The target is a MarR family DNA-binding transcriptional regulator from Oscillospiraceae.

Target sequence: MYDFEKMDPRFVAFVNIFICANRLQAIMDSGFEDITAKQWLAVMMIDAFEEPPTLKQISDMSGVTHQSMRQIVDRLIDKGFLEVVPDKKDKRAIRLVKTEAAAHFRTKKAGQDESFVYRMFECLTEEETSVYCKALAKLCDRLAELKKENDA

Starting minibinder sequence: SDADDKADNEGLSLVGQAVFELLRKTKNPQLAMVLLFGIFLFIHFSGNKDAAKEWRRLAKRYMEAFDDGDKEEMREVRRQLAKLVKRVQNQ

Computed backbone of the complex, before any changes:
Amino acid sequence: MYDFEKMDPRFVAFVNIFICANRLQAIMDSGFEDITAKQWLAVMMIDAFEEPPTLKQISDMSGVTHQSMRQIVDRLIDKGFLEVVPDKKDKRAIRLVKTEAAAHFRTKKAGQDESFVYRMFECLTEEETSVYCKALAKLCDRLAELKKENDA
Amino acid sequence: SDADDKADNEGLSLVGQAVFELLRKTKNPQLAMVLLFGIFLFIHFSGNKDAAKEWRRLAKRYMEAFDDGDKEEMREVRRQLAKLVKRVQNQ
Repeated sequence: MYDFEKMDPRFVAFVNIFICANRLQAIMDSGFEDITAKQWLAVMMIDAFEEPPTLKQISDMSGVTHQSMRQIVDRLIDKGFLEVVPDKKDKRAIRLVKTEAAAHFRTKKAGQDESFVYRMFECLTEEETSVYCKALAKLCDRLAELKKENDA
Repeated sequence: SDADDKADNEGLSLVGQAVFELLRKTKNPQLAMVLLFGIFLFIHFSGNKDAAKEWRRLAKRYMEAFDDGDKEEMREVRRQLAKLVKRVQNQ
């Protein structure tokens, strides 16, 4: 039986990465009428490119597999939120374009909109948020390093 | 240099300064893209469409410079991105 006063905070932090990710996804999924959190994020990532991106470019940006991103994109196409156009240089390759229907996604409740990020972080001071950004970036780099070690 | 970037980042919030410091330091292209994307979301939720268009051009330049190892171009793009963020936060 663990004594909470002596418990290593790294184990709690490790578990909380999974729990927070799951809770965030569930909240975002329930907040939209027409799309999931992963679909919304994919549309926002597509919108961040100056020119319509390829599926590979979005997959690389998001860190998910090409297969996982294809499933997300196919659902967005089925819903009419994305269209495909041929790549100018390689006509066998496709690029992803937002439709007008994806200009605004409806939310089910007030506070489930674009202001959610600000509300999510209201429990932290600006200093805590800054430290969190730095710490999480270090962990992301460390996880990439550890993945290379495992694949070697 | 580190001193030049700190001067460029004056006037940013504490969180903004942290984001730009991380962007300068990272050698991981995926993390660079995520940091840039965080800046995009800030601009997007401000509703400033002209700033979002400028951000897209700058982000493309940054990742091309990143892939080329062009540290001078990367620093110049970070300077322009910081200037853009300050304009949005002060509107």

All structures and effects on binding described here are computed predictions, not measurements.

## Candidate 1

The substitution is binder phenylalanine 40 to tyrosine, where the original ring lies against target Met44, Asp47 and Ala48. The candidate ranks higher than the starting design and becomes the reference. Tyr40 gives up Met44, stays against Asp47 and Ala48, and hydrogen bonds to Asp47. The added hydroxyl probably suits a site where nonpolar surface meets a carboxylate.

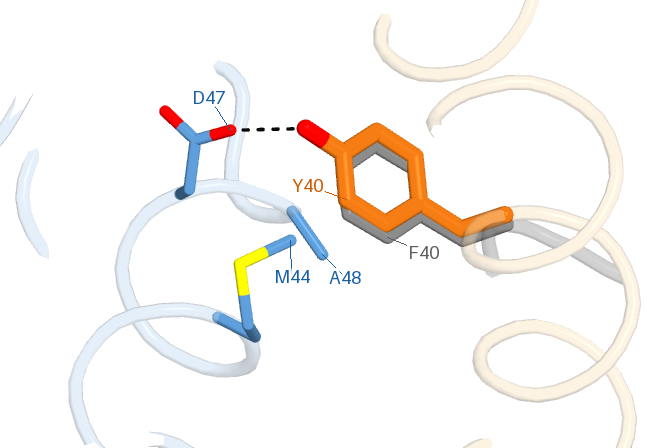
Binder phenylalanine 40 to tyrosine near target Met44, Asp47 and Ala48, with the old side chain gray, the new one orange and target residues blue. In every panel, a dashed line is a polar contact in that particular model; only those that persist from model to model count as bonds in the text.

## Candidate 2

Binder leucine 22 changes to phenylalanine, methionine 33 to glycine and arginine 57 to leucine. On the target, Leu22 touches Cys133, Lys134 and Ala137, Met33 touches Phe49 and Met61, and Arg57 touches Glu50. Computed binding goes down sharply, and the reference stays. No reliable complex is predicted. Glycine removes a nonpolar side chain and tends to weaken helices, but its effect cannot be separated from the others.

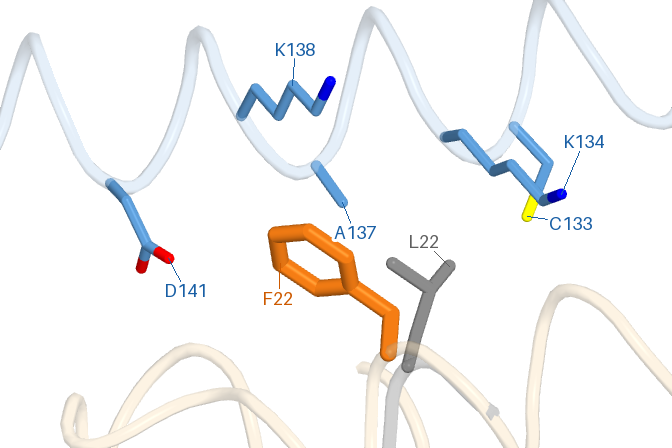
Binder leucine 22 to phenylalanine, with target Cys133, Lys134, Ala137, Lys138 and Asp141.

## Candidate 3

Binder phenylalanine 45, which rests against target Trp40, Asp113 and Glu114, changes to glutamate. This candidate ranks far lower and is discarded. Glu45 contacts only target Ser115. The likely cost is the loss of aromatic packing with Trp40, together with a negative charge introduced near acidic residues.

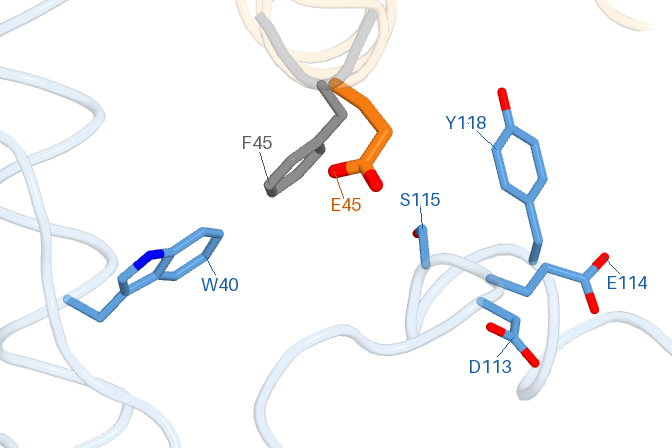
Binder phenylalanine 45 to glutamate, with target Trp40, Asp113, Glu114, Ser115 and Tyr118.

## Candidate 4

The binder substitutions are asparagine 28 to arginine, methionine 33 to tyrosine and phenylalanine 45 to tyrosine. Asn28 hydrogen bonds to target Asp141, Met33 meets target Phe49 and Met61, and Phe45 meets target Trp40, Asp113 and Glu114. Computed binding goes down, so none is kept.

Arg28 forms a salt bridge with Asp141 and reaches target Ala144. Tyr33 retains the methionine's partners and adds target Met45, hydrogen bonding to its backbone, while Tyr45 keeps Trp40 and Glu114. These plausible contacts do not explain the decline.

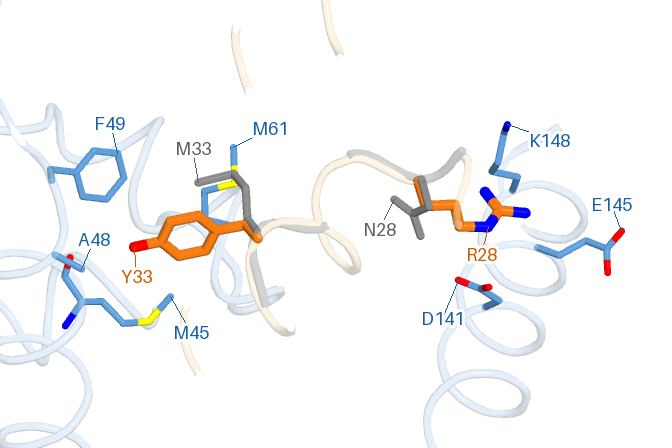
Binder methionine 33 to tyrosine and asparagine 28 to arginine, with target residues including Met45, Phe49, Met61 and Asp141.

## Candidate 5

Binder glutamine 30 changes to histidine, leucine 41 to phenylalanine and arginine 56 to histidine. Gln30 hydrogen bonds to the target's Asp60 backbone and touches its Met61, while Leu41 touches its Met44. Arg56 engages target Asp47 through a salt bridge and a backbone hydrogen bond, and lies along Ala48, Phe49 and Glu50.

The combination ranks far below the reference and is dropped. Its placement on the target is uncertain. Histidine, shorter and mostly neutral, is unlikely to reproduce the Arg56 salt bridge, although any of the substitutions could be responsible.

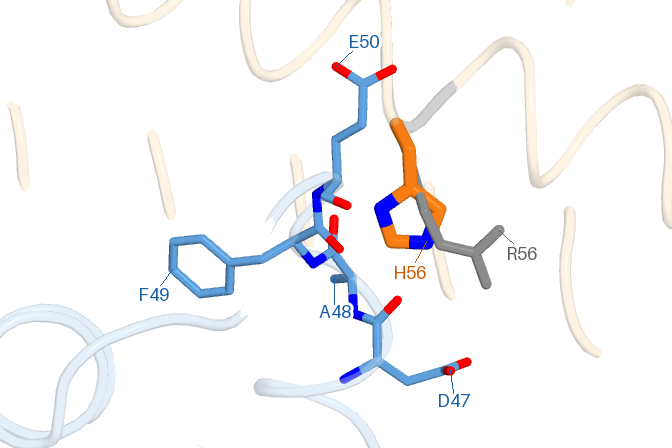
Binder arginine 56 to histidine, overlaid on the reference's pose, with target Asp47, Ala48, Phe49 and Glu50.

## Candidate 6

This candidate changes binder leucine 22 to alanine, leucine 31 to asparagine and phenylalanine 37 to asparagine. Leu22 covers target Cys133, Lys134 and Ala137, Leu31 also meets Ala137, and Phe37 spans target Leu41, Met44, Met45, Ala48 and Met61. There is a large fall in computed binding, and the reference is retained. No dependable binding arrangement emerges, probably because so much nonpolar surface is removed at once.

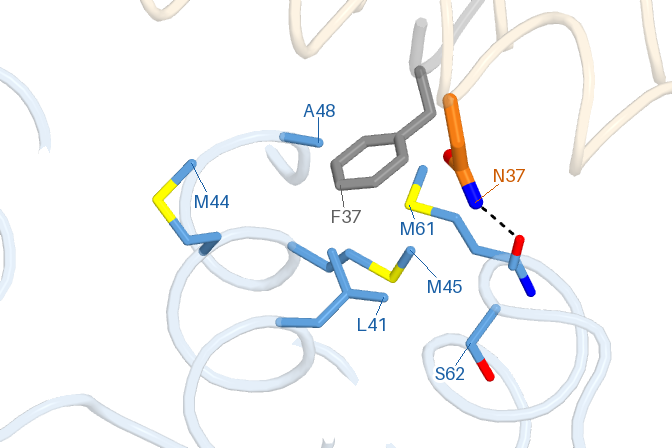
Binder phenylalanine 37 to asparagine, with target Leu41, Met44, Met45, Ala48, Met61 and Ser62.

## Candidate 7

Binder leucine 41, a neighbor of target Met44, changes to phenylalanine on its own. The result ranks much lower and is not adopted. The complex cannot be placed with confidence, which suggests that the site lacks room for a rigid ring. This substitution could by itself account for the outcome of candidate 5, leaving the histidines there unresolved.

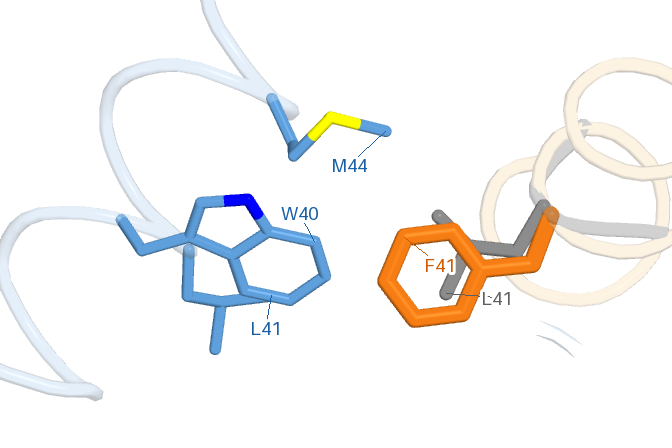
Binder leucine 41 to phenylalanine, with target Trp40, Leu41 and Met44.

## Candidate 8

Binder histidine 44 changes to tyrosine, tryptophan 55 to phenylalanine and glutamine 89 to arginine. His44 contacts target Met44, Trp55 contacts target Ala48, and Gln89 has no stable partner on the target. Computed binding goes up, and all three pass into the new reference.

Tyr44 remains against Met44, Phe55 only grazes Ala48, and Arg89 makes no lasting contact. Binder Phe37 also loses Ala48. A larger ring may complement the methionine's nonpolar side chain better, but no candidate isolates that contribution.

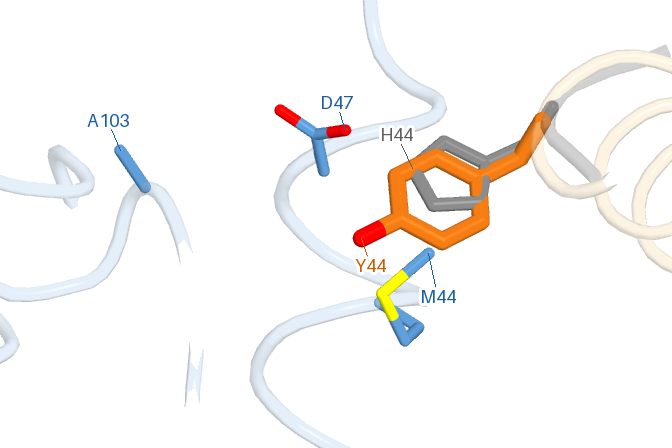
Binder histidine 44 to tyrosine, with target Met44, Asp47 and Ala103.

## Candidate 9

Binder lysine 49, which has no persistent contact with the target, changes to glutamate. The candidate ranks higher and takes over as the reference. Glu49 likewise stays clear of the target, although binder Met33 regains contact with target Phe49. The benefit is presumably indirect, perhaps through charge balance or helix stability, and the contacts do not establish a cause.

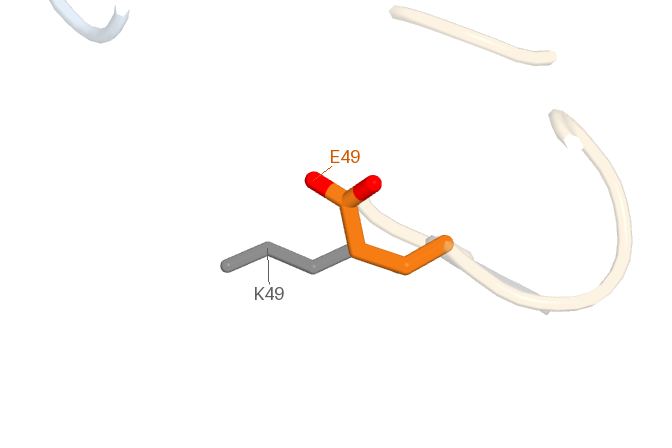
Binder lysine 49 to glutamate, with no target residue near enough to draw.

## Candidate 10

The substitution is binder lysine 83 to arginine, at a position without steady target contact. Computed binding is essentially unchanged, and Lys83 stays. The arginine finds no partner either, as is reasonable for an exchange that preserves charge away from the interface.

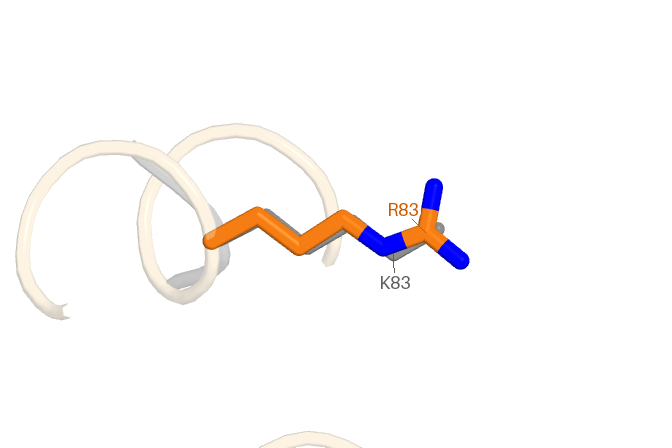
Binder lysine 83 to arginine, with no target residue in range.

## Candidate 11

Binder arginine 87, also without a regular target partner, changes to lysine. The candidate ranks about level with the reference and does not replace it. Lys87 remains unengaged. Elsewhere, binder Gln30 gains a hydrogen bond to the target's Asp60 backbone, and binder Arg57 loses its backbone hydrogen bond to target Glu50. These shifts may offset each other or simply matter little.

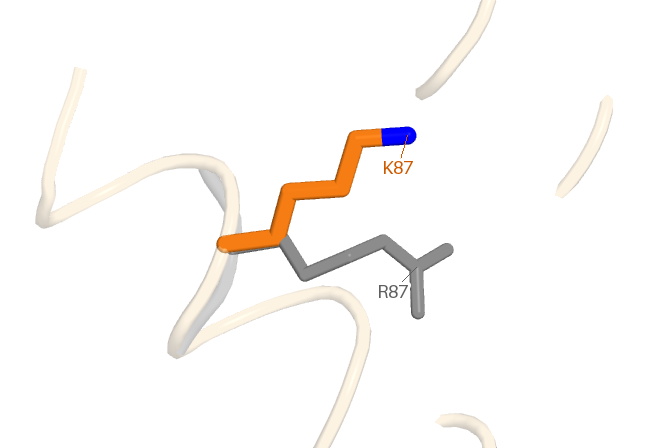
Binder arginine 87 to lysine, with no target residue close by.

## Candidate 12

Binder glutamate 21 changes to aspartate. It forms a salt bridge with target Lys134 in the starting design but has no consistent contact in the current reference. Computed binding holds roughly steady, and Glu21 is retained. Asp21 does not engage the target either, so shortening this side chain apparently removes little of value.

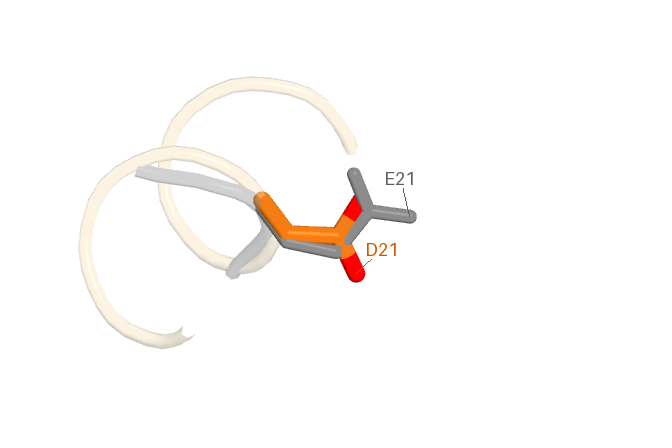
Binder glutamate 21 to aspartate, with no target residue within drawing distance.

## Candidate 13

Binder leucine 22, seated against target Cys133, Lys134 and Ala137, changes to phenylalanine, this time alone. The candidate ranks lower and is set aside. Phe22 keeps Ala137 but trades Cys133 and Lys134 for target Lys138, while binder Leu14 gains a backbone hydrogen bond to target Ser130. The ring seems to fit the leucine's seat poorly and to shift along the target helix.

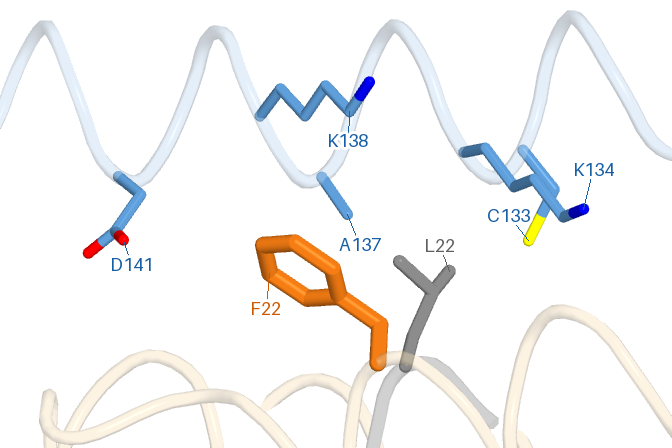
Binder leucine 22 to phenylalanine, with target Cys133, Lys134, Ala137, Lys138 and Asp141.

## Candidate 14

Binder arginine 57, which makes a backbone hydrogen bond with target Glu50, changes to phenylalanine. Computed binding goes down, so the arginine remains. Phe57 scarcely reaches Glu50. Since candidate 11 loses the same bond without penalty, the likelier cost is replacing a positive charge with a nonpolar ring beside an acidic loop.

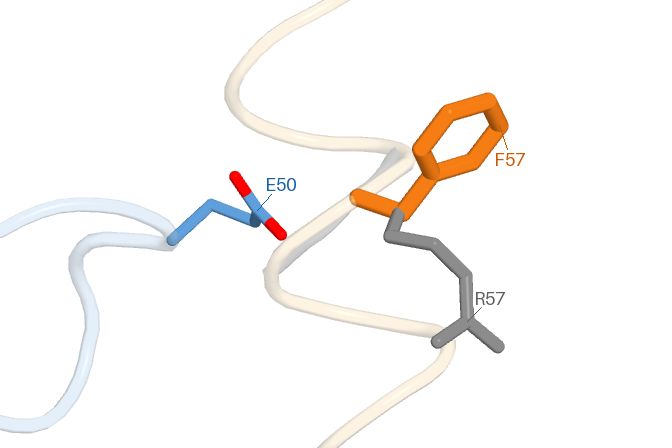
Binder arginine 57 to phenylalanine, with target Glu50.

## Candidate 15

The substitution is binder leucine 31 to tryptophan, where the leucine touches target Ala137. The design ranks below the reference and is not carried forward. Trp31 extends from Ala137 to target Cys140 and Asp141, but binder Asn28 loses its hydrogen bond to Asp141, and the backbone bond between binder Arg57 and target Glu50 disappears. The bulky ring may crowd out a polar partner of Asp141 without replacing it.

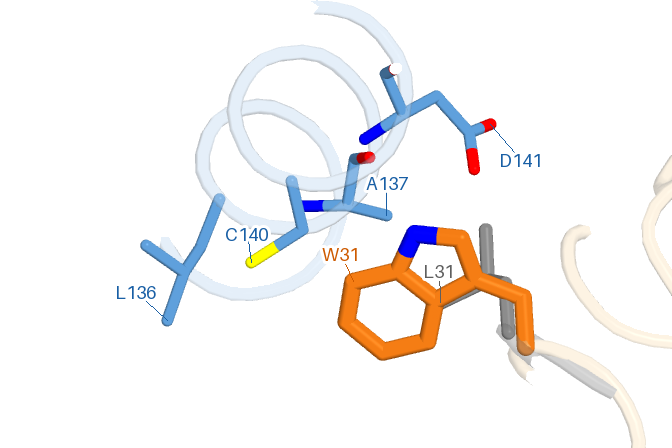
Binder leucine 31 to tryptophan, with target Leu136, Ala137, Cys140 and Asp141.

## Candidate 16

The same binder residue beside target Ala137 changes again, leucine 31 to asparagine. Computed binding hardly moves, and the reference keeps Leu31. Asn31 leaves Ala137 and hydrogen bonds to target Asp141, while binder Asn28 loses that bond. Unlike tryptophan, asparagine supplies a replacement, which may explain why it is tolerated. The fall in candidate 6 therefore more likely involves position 22 or 37.

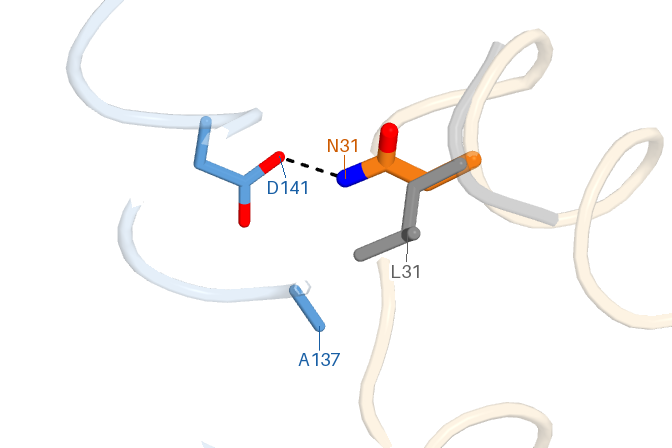
Binder leucine 31 to asparagine, with target Ala137 and Asp141.

## Candidate 17

Binder leucine 14 changes to asparagine, methionine 33 to tyrosine and phenylalanine 37 to leucine. Leu14 lies against target Glu126, Glu127 and Ser130, with a backbone hydrogen bond to Glu126. Met33 touches target Phe49 and Met61, and Phe37 covers target Leu41, Met44, Met45 and Met61. The ranking is about the same, and the reference stands.

Asn14 retains only Glu126, including the backbone bond, and Leu37 only Met45. Tyr33 adds packing and a backbone hydrogen bond with Met45, while binder Arg57 loses its bond to target Glu50. The tyrosine may compensate for the smaller residue at 37, but the effects are not separable.

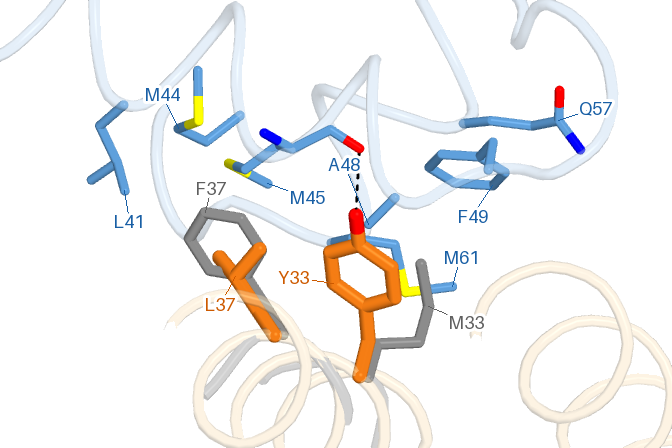
Binder phenylalanine 37 to leucine and methionine 33 to tyrosine, with target residues including Leu41, Met44, Met45, Phe49 and Met61.

## Final design and target preferences

The best design is candidate 9, which ranks far above the start and has a confidently predicted interface. It carries phenylalanine 40 to tyrosine, histidine 44 to tyrosine, lysine 49 to glutamate, tryptophan 55 to phenylalanine and glutamine 89 to arginine.

Final sequence: SDADDKADNEGLSLVGQAVFELLRKTKNPQLAMVLLFGIYLFIYFSGNEDAAKEFRRLAKRYMEAFDDGDKEEMREVRRQLAKLVKRVRNQ

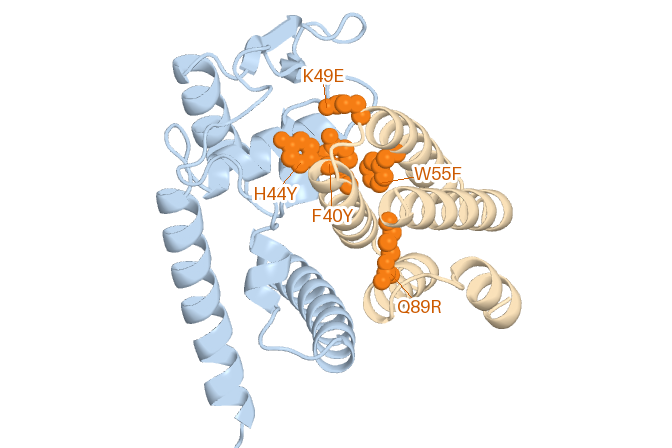
The final complex, with the target pale blue, the binder pale orange and side chains that differ from the start as orange spheres.

The predictions favor a largely nonpolar binder helix against the target's Trp40 and its methionine-rich patch of Met44, Met45 and Met61. Binder Met33, Phe37, Leu41, Tyr44 and Phe45 form this face, with leucine preferred at 41 and phenylalanine at 45. Along the target's acidic Asp47, Glu50 and Glu51, they favor a hydrogen-bonding tyrosine at binder position 40 and retain the basic Arg56, Arg57 and Lys60.

On the target helix running from Glu126 to Asp141, binder Leu14, Val15, Ala18 and Leu22 provide aliphatic packing, and an asparagine at 28 or 31 can bond to Asp141. Away from the interface, glutamate ranks above lysine at binder position 49, while conservative exchanges at 21, 83 and 87 make little difference. The predictions argue against phenylalanine at binder positions 22, 41 and 57, tryptophan at 31, glutamate at 45, and stripping several nonpolar contacts at once.